# Fitting an antibody to a bacterial ADP-ribosylglycohydrolase

This site on a bacterial ADP-ribosylglycohydrolase poses a mixed chemical problem. Arginines and glutamates, which are costly to strip of water, lie beside greasy side chains and glycine-rich strands. A binder has to cover the nonpolar surface without leaving buried polar groups unpartnered.

Target sequence: MSHVCPICAVVLEPMPRYPRYVCENCATRAVTAEGRPLVFGNEGLSGGFIAQYADTGEPYDSHACWIDGIPCHADEHRFGGIVIEVLA

Starting antibody Fv: VH: QVQLVESGPEMRKPGESLKISCKTSGYIFPDDLIAWVRQLPGKGLQWMGIIILGDSDARYHPSVQGHVTMSTDSSLTTAYLQWSSLKASDTGIYYCARTRGGSGSRFRFDSWGQGTLVTVSS VL: DIQLTQSPDSLAVSLGERATINCKSSQSPPPYSLDDNVLAWYQHKSGQPPKLLFFWASIRASGVSDRFSGSGSGTDFTLTIDNLQAEDVALYYCQHYRDGTWNFGQGTKLEIK

Predicted starting complex, target first:
């Protein structure tokens, strides 16, 4: 019926394929296990999911991230863009 | 190469049903997407929705949600757009367009059908 | 609701001169996203389907003349046509992807002056 962000409980449109997805505001707070901020993208024609440390631009070779200490997985949305889900 | 061939022009009255088609050929893959884009009289291009060819998972623009249905055939080569009840305001040209399913490719429409003219009038 | 606004709505340019079309998005890319140039350009001539010109703002599609160029990022994008030819008369559309939707600008009509 409806979906709430599993981090902050804001009401969101349901996405049946991504039942644990977080809102945009929470996604902006994604960090590494060490607390370094992350940004994500879909770089290049043949490229896929990419992540970088937001402060340095260095590659982060992982899908794993944390939002308010909650472990999450970032990936490409099936229709494009980035989706972050809390781990089940 | 990819080719998209749409079904021919249609004339209908308000309240009638209609199903139009977009047959794909060439280098087409199950995770490729077919979008429907319309041009109403005096208007620009409007994205209506998009469907994944291989499994019929679809996303609709809110303005047409519940009014149209997108589908694919079991051979995964033809996409369909259908109305259960046409309105006069549905008159326009309907294009199908392909985007590759690969990462980074889903943001653009690299191949287009010729368009299907749909005329709905009393 | 995301809006793409093209300017101008209509443009008349002399043969051999330069035409410039701008496209502006009402929203910035999401702060967590590196993808700040997810914009395509299309040429739409009467009686033909639209034709892809550029994607990722500045990457030229196959078969597109080098007289055309695309640029921009964030919210502001530009299509430029140098050495304008009669065959360039068309409607031009920008198209953006944001929040799970593919959005078109309202179109720009290019004519020979």

H: and L: mark the antibody's heavy and light chains, each numbered sequentially rather than by an antibody scheme; unprefixed residues belong to the target. Every structure here is a model, and every effect on binding is computed from those models, not measured. Each mutant is compared with the parent sequence, the best design up to that point.

## H:D57->L / L:L34->Y

H:D57, in CDR-H2, forms salt bridges with R17 and R78 and touches F79. L:L34, in CDR-L1, rests against V39, F40, G41, I50 and Q52 and shares a backbone hydrogen bond with F40. As a result of these mutations, much predicted affinity is lost.

The mutant cannot be placed reliably on the target. Leucine cannot pair with the arginines, and tyrosine may crowd the strands; either could be responsible.

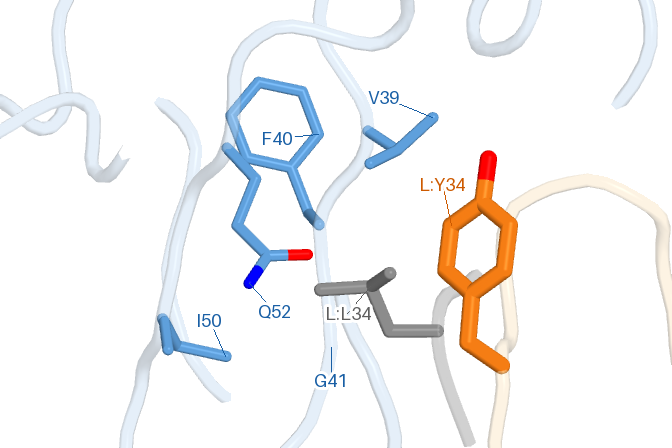
L:L34->Y beside V39, F40, G41, I50 and Q52, with the old side chain gray, the new one orange and target residues blue. These views use one predicted model apiece and draw its polar contacts as dashes; only those that persist from model to model count as bonds in the text.

## H:D57->V / H:G104->Q

Here the arginine partner H:D57 changes along with H:G104, a CDR-H3 residue that grazes N42, G44 and G47. With this pair, affinity will probably decrease.

Again no dependable binding geometry emerges. Losing the charge is a plausible cause, though glutamine could also restrict a loop that relies on glycine's flexibility.

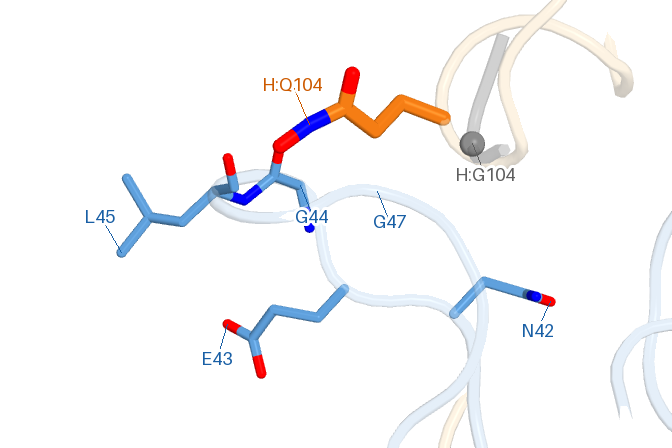
H:G104->Q near N42, E43, G44, L45 and G47.

## L:Y32->D / L:S33->I

L:Y32 lies across helix residues E24, A27 and T28, touches F40 and I82, and hydrogen-bonds to F40 through its backbone. L:S33 only brushes F40. Consider this pair, which tends to worsen modelled binding severely.

The binding arrangement is uncertain, but aspartate would replace a broad ring with a negative charge near E24. Isoleucine's share of the effect is unknown.

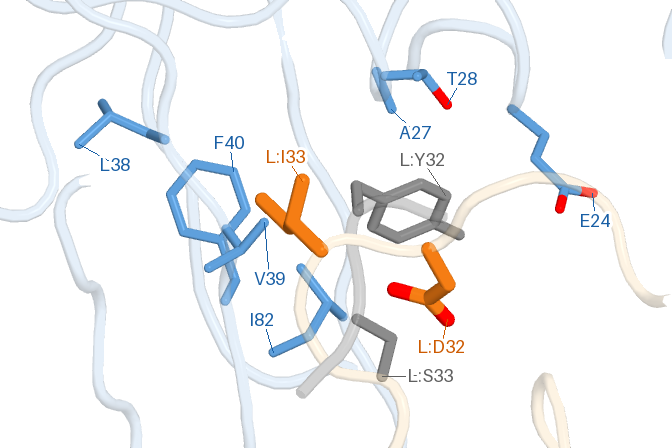
L:Y32->D / L:S33->I laid onto the parent's pose, with E24, A27, T28, L38, V39, F40 and I82.

## H:D31->E / H:D57->E

H:D31, in CDR-H1, has no lasting target contact, while H:D57 bridges R17 and R78. As a result of lengthening both acids, predicted affinity is neither gained nor lost.

H:E31 stays unengaged, and H:E57 keeps both salt bridges and the F79 contact. The flexible arginines apparently accommodate either length. The parent sequence stays.

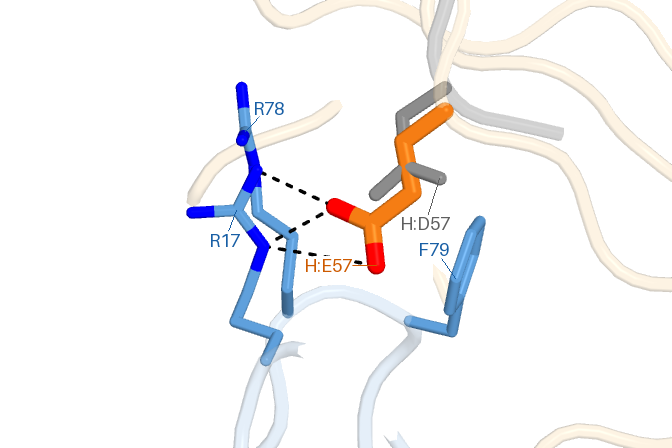
H:D57->E with R17, R78 and F79.

## H:I52->F / H:D57->E

H:I52 sits against R78 and F79, close to the salt bridges of H:D57. With these mutations, affinity will probably increase.

H:F52 touches the same two residues and H:E57 keeps both bridges, although H:R106 loses its bridge to E76. A flat ring suits both arginine and phenylalanine as neighbors. Since H:E57 was just part of a neutral pair, the ring is the likelier contributor, but it is not tested alone. Both mutations enter the parent sequence.

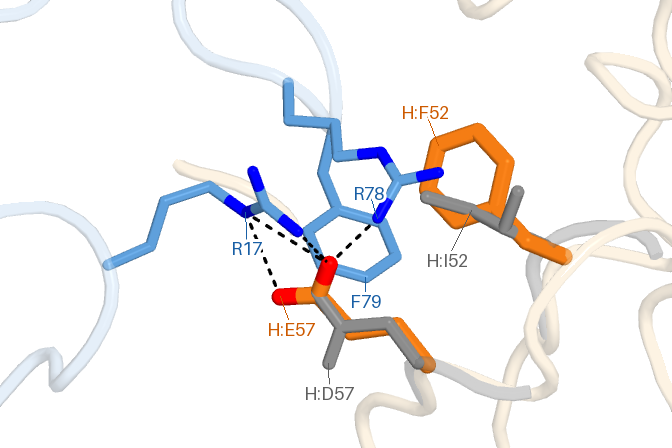
H:I52->F / H:D57->E beside R17, R78 and F79.

## H:D55->Q / H:R108->Y

H:D55 forms a salt bridge with R78, and H:R108 skims L45. Consider this combination, which tends to weaken predicted binding.

H:Q55 offers R78 only a neutral hydrogen bond, and H:Y108 finds no stable partner. Giving up the ion pair may be the cost, though both mutations remove a charge.

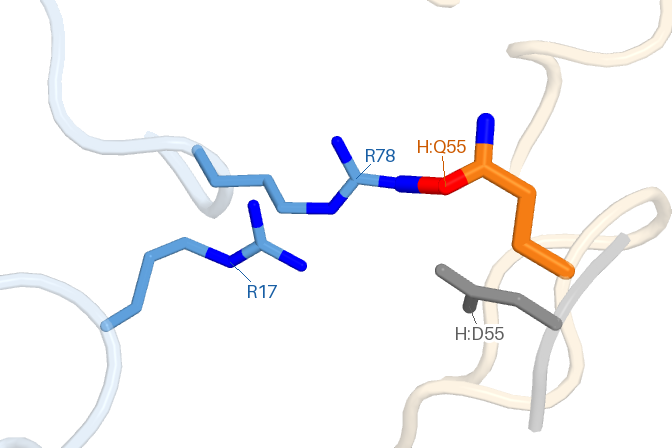
H:D55->Q near R17 and R78.

## H:F52->D

H:F52 covers parts of R78 and F79. As a result of this single mutation, a great deal of predicted affinity is lost.

H:D52 gains a salt bridge with R78 but lets go of F79. R78 already has two acidic partners, so a third probably adds repulsion while sacrificing nonpolar contact. An extra salt bridge need not be an improvement.

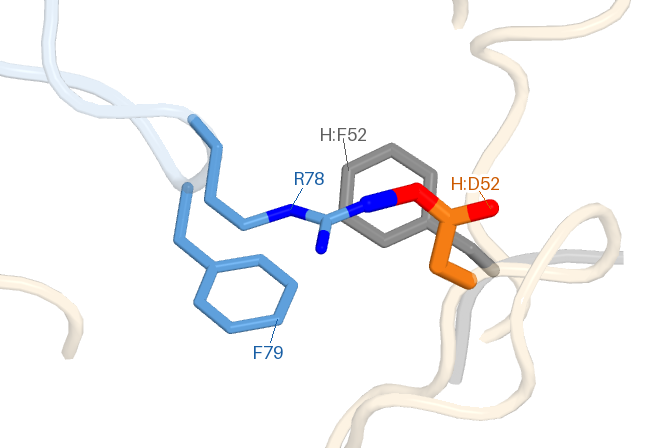
H:F52->D with R78 and F79.

## H:F52->Y / L:Y32->L

Two rings change: H:F52 beside R78 and F79, and L:Y32 between the helix, F40 and I82. In this event, affinity will probably decrease sharply.

H:Y52 keeps its contacts and adds a hydrogen bond to the R78 backbone, which H:R106 stops bonding. L:L32 merely grazes T28, V39 and F40 and loses its backbone bond. That retreat looks like the larger problem, although the new hydroxyl may contribute.

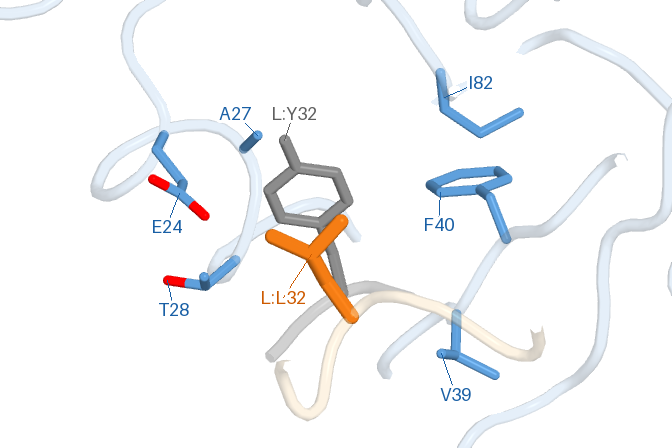
L:Y32->L with E24, A27, T28, V39, F40 and I82.

## L:D99->N / L:G100->L

In CDR-L3, L:D99 holds a negative charge close to E24, and L:G100 makes no consistent contact. Consider this pair, which tends to improve modelled binding.

Neutral L:N99 only brushes E24, while L:L100 reaches M15 and H77. H:R59 also gains a salt bridge with E13. Relieved repulsion and new nonpolar contact could each help, and both mutations are carried forward.

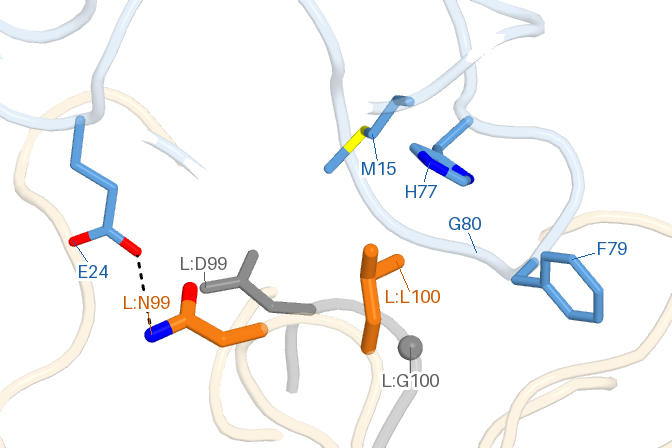
L:D99->N / L:G100->L among M15, E24, H77, F79 and G80.

## H:R106->K / L:F55->W

H:R106 hydrogen-bonds to the R78 backbone and lies along R78, F79 and G80. Framework residue L:F55 touches L45. As a result of these swaps, affinity is expected to be neither gained nor lost.

H:K106 trades the backbone bond and G80 contact for a salt bridge with E76, and L:W55 still meets L45. The exchanges may roughly balance, and neither is kept.

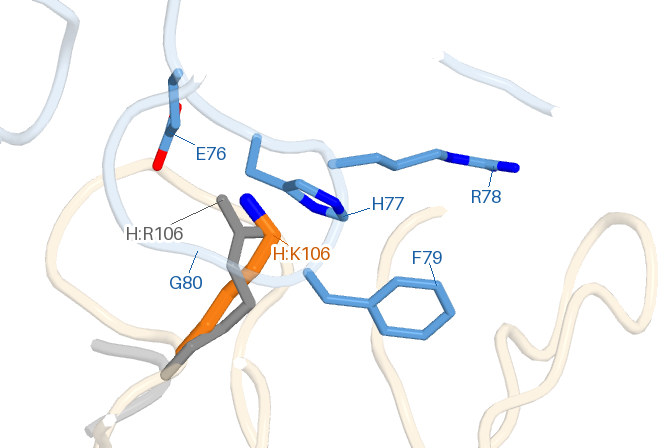
H:R106->K beside E76, H77, R78, F79 and G80.

## L:P31->S / L:L34->Q

L:P31 leans on T28, and L:L34 spans V39, F40, G41, I50 and Q52. With this pair, affinity will probably fall.

L:S31 makes only glancing contacts. L:Q34 keeps V39, F40 and the backbone bond but loses the rest. A loop loosened without proline, or a polar amide on a greasy patch, could explain the drop.

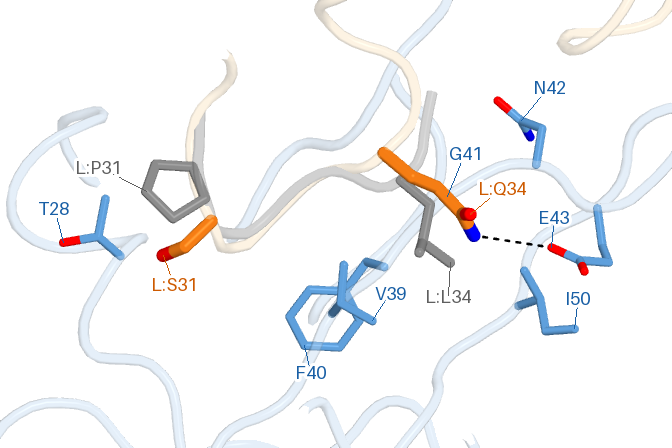
L:P31->S / L:L34->Q near T28, V39, F40, G41, N42, E43 and I50.

## L:Y32->F / L:L34->V

L:Y32 touches E24, A27, T28 and I82, L:L34 covers the neighboring strands, and both hydrogen-bond to the F40 backbone. Consider this trimming, which tends to leave predicted binding alone.

L:F32 preserves every contact, suggesting that the hydroxyl is dispensable. L:V34 keeps just V39 and its backbone bond, so modest size and nonpolar character may matter more than reach here. The parent sequence is retained.

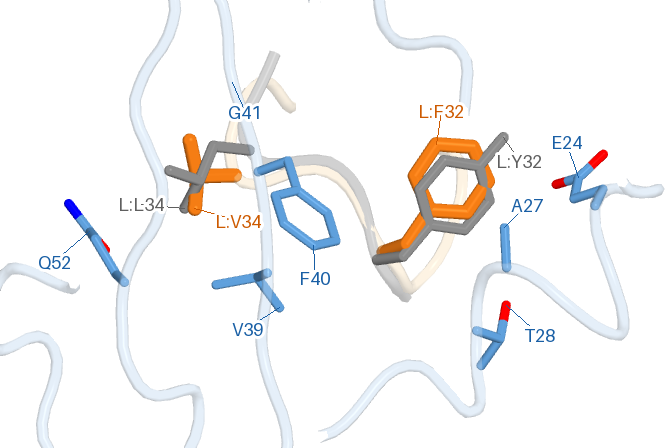
L:Y32->F / L:L34->V with E24, A27, T28, V39, F40, G41 and Q52.

## H:D55->Q / H:S103->T

H:D55 pairs with R78, while H:S103 hydrogen-bonds to E76 and the G48 backbone. As a result of these mutations, predicted affinity is largely lost.

H:Q55 again reduces a salt bridge to a hydrogen bond. H:T103 keeps E76 and swaps G48 for N42, and H:D31 picks up R78. Both mutants carrying H:Q55 fare worse, which implicates the missing charge, but the contacts do not explain why this drop is so large.

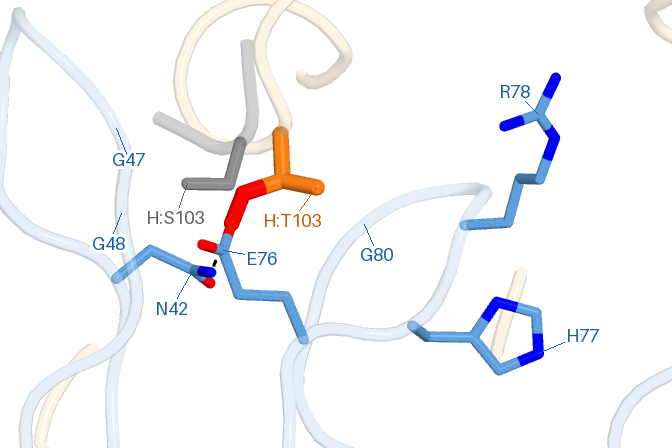
H:S103->T among N42, G47, G48, E76, H77, R78 and G80.

## H:F107->Y / L:Y32->R

H:F107 rests on G80, and L:Y32 bridges the helix and I82. In the event of both mutations, affinity will probably decrease.

H:Y107 adds contact with E43 and a hydrogen bond to the G81 backbone. L:R32 bonds to the backbones of T28, A30 and F40 but abandons E24, A27 and I82. The added hydrogen bonds seemingly fail to replace the ring's packing, though the mutations cannot be separated.

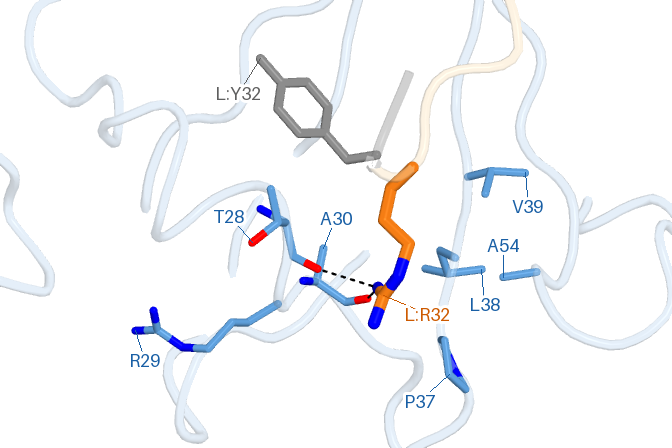
L:Y32->R near T28, R29, A30, P37, L38, V39 and A54.

## L:S33->L

L:S33 sits between the two residues that bond to F40, itself making only faint contact. Consider leucine here, which tends to improve modelled binding.

L:L33 reaches I82, probably burying nonpolar surface that serine could not. This single mutation joins the parent sequence. It also suggests that the earlier L:Y32->D / L:S33->I mutant suffered mainly from its aspartate, although branched isoleucine may fit differently.

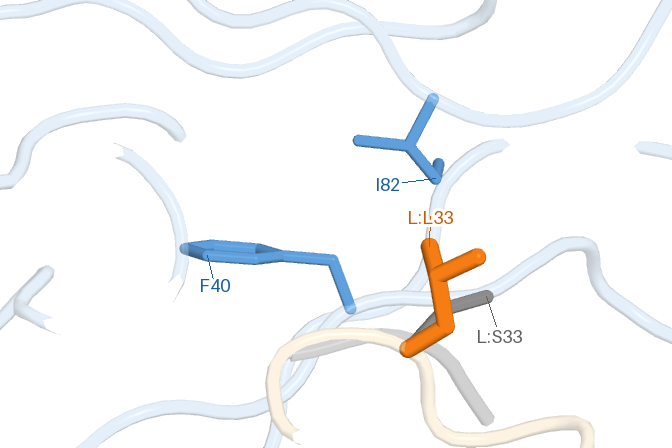
L:S33->L beside F40 and I82.

## H:E57->M / L:L34->W

H:E57 bridges R17 and R78 and touches F79, while L:L34 contacts V39, F40, G41 and Q52. As a result of this pair, predicted affinity is lost by a wide margin.

H:M57 touches the same residues without the salt bridges. L:W34 keeps the backbone bond but shifts off V39 and G41 to lie against I50 and Q52. As with H:D57->L / L:L34->Y, lost charge and added bulk are both suspects.

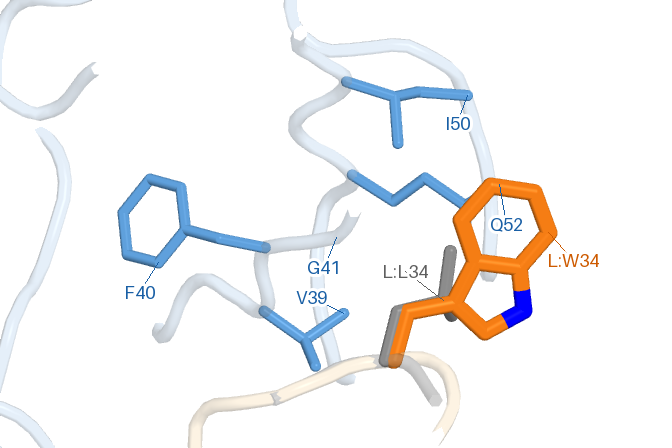
L:L34->W with V39, F40, G41, I50 and Q52.

## H:L33->F / H:R59->N

H:L33 and H:R59 both touch F79, and H:R59 also forms a salt bridge with E13. With these mutations, affinity will probably decrease.

H:F33 reaches R78 as well as F79, but H:F52 loses F79, hinting that the rings compete for space. H:N59 gives up the E13 bridge. Either could account for the decline.

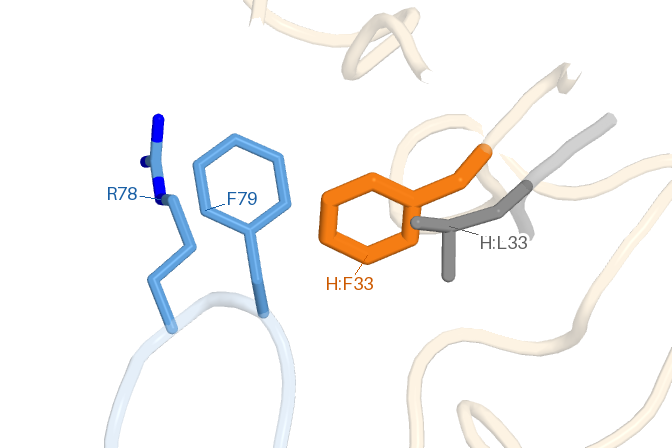
H:L33->F beside R78 and F79.

## The resulting design

The best design carries H:I52->F / H:D57->E / L:S33->L / L:D99->N / L:G100->L. Its interface is modelled with confidence, and it is predicted to bind far better than the starting antibody.

Final sequence: VH: QVQLVESGPEMRKPGESLKISCKTSGYIFPDDLIAWVRQLPGKGLQWMGIIFLGDSEARYHPSVQGHVTMSTDSSLTTAYLQWSSLKASDTGIYYCARTRGGSGSRFRFDSWGQGTLVTVSS VL: DIQLTQSPDSLAVSLGERATINCKSSQSPPPYLLDDNVLAWYQHKSGQPPKLLFFWASIRASGVSDRFSGSGSGTDFTLTIDNLQAEDVALYYCQHYRNLTWNFGQGTKLEIK

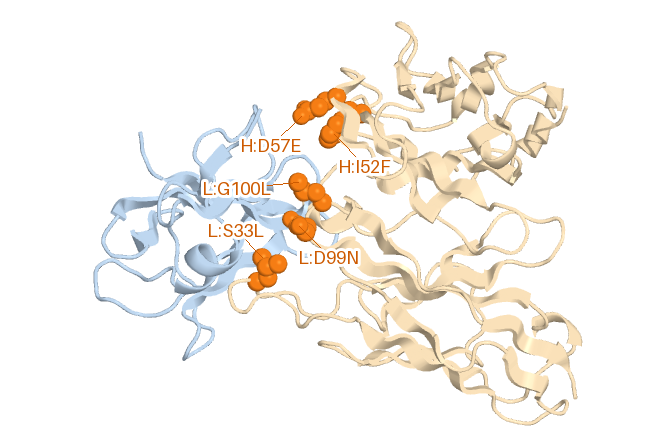
The whole final complex, with the target pale blue, the binder pale orange and side chains that differ from the start as orange spheres.

## What this target wants

Around R78 and F79, the predictions favor nonpolar cover edged with charge. H:F52 lies against both residues, while H:L33, H:I50, H:R106 and L:W102 help enclose F79. Acids at H:55 and H:57 meet R78, the latter also reaching R17, and H:R59 pairs with E13.

Along the F40 strand, they favor a CDR-L1 that keeps both backbone hydrogen bonds, with an aromatic ring at L:32, leucine at L:33 and a modest aliphatic side chain at L:34. In CDR-L3, they favor neutral L:N99 near E24 together with L:L100 against M15 and H77.

The clearest thing to avoid is an acid at H:52. On the evidence of paired mutations, the predictions also disfavor neutralizing H:55 or H:57, removing the L:32 ring, and placing a bulky or polar residue at L:34.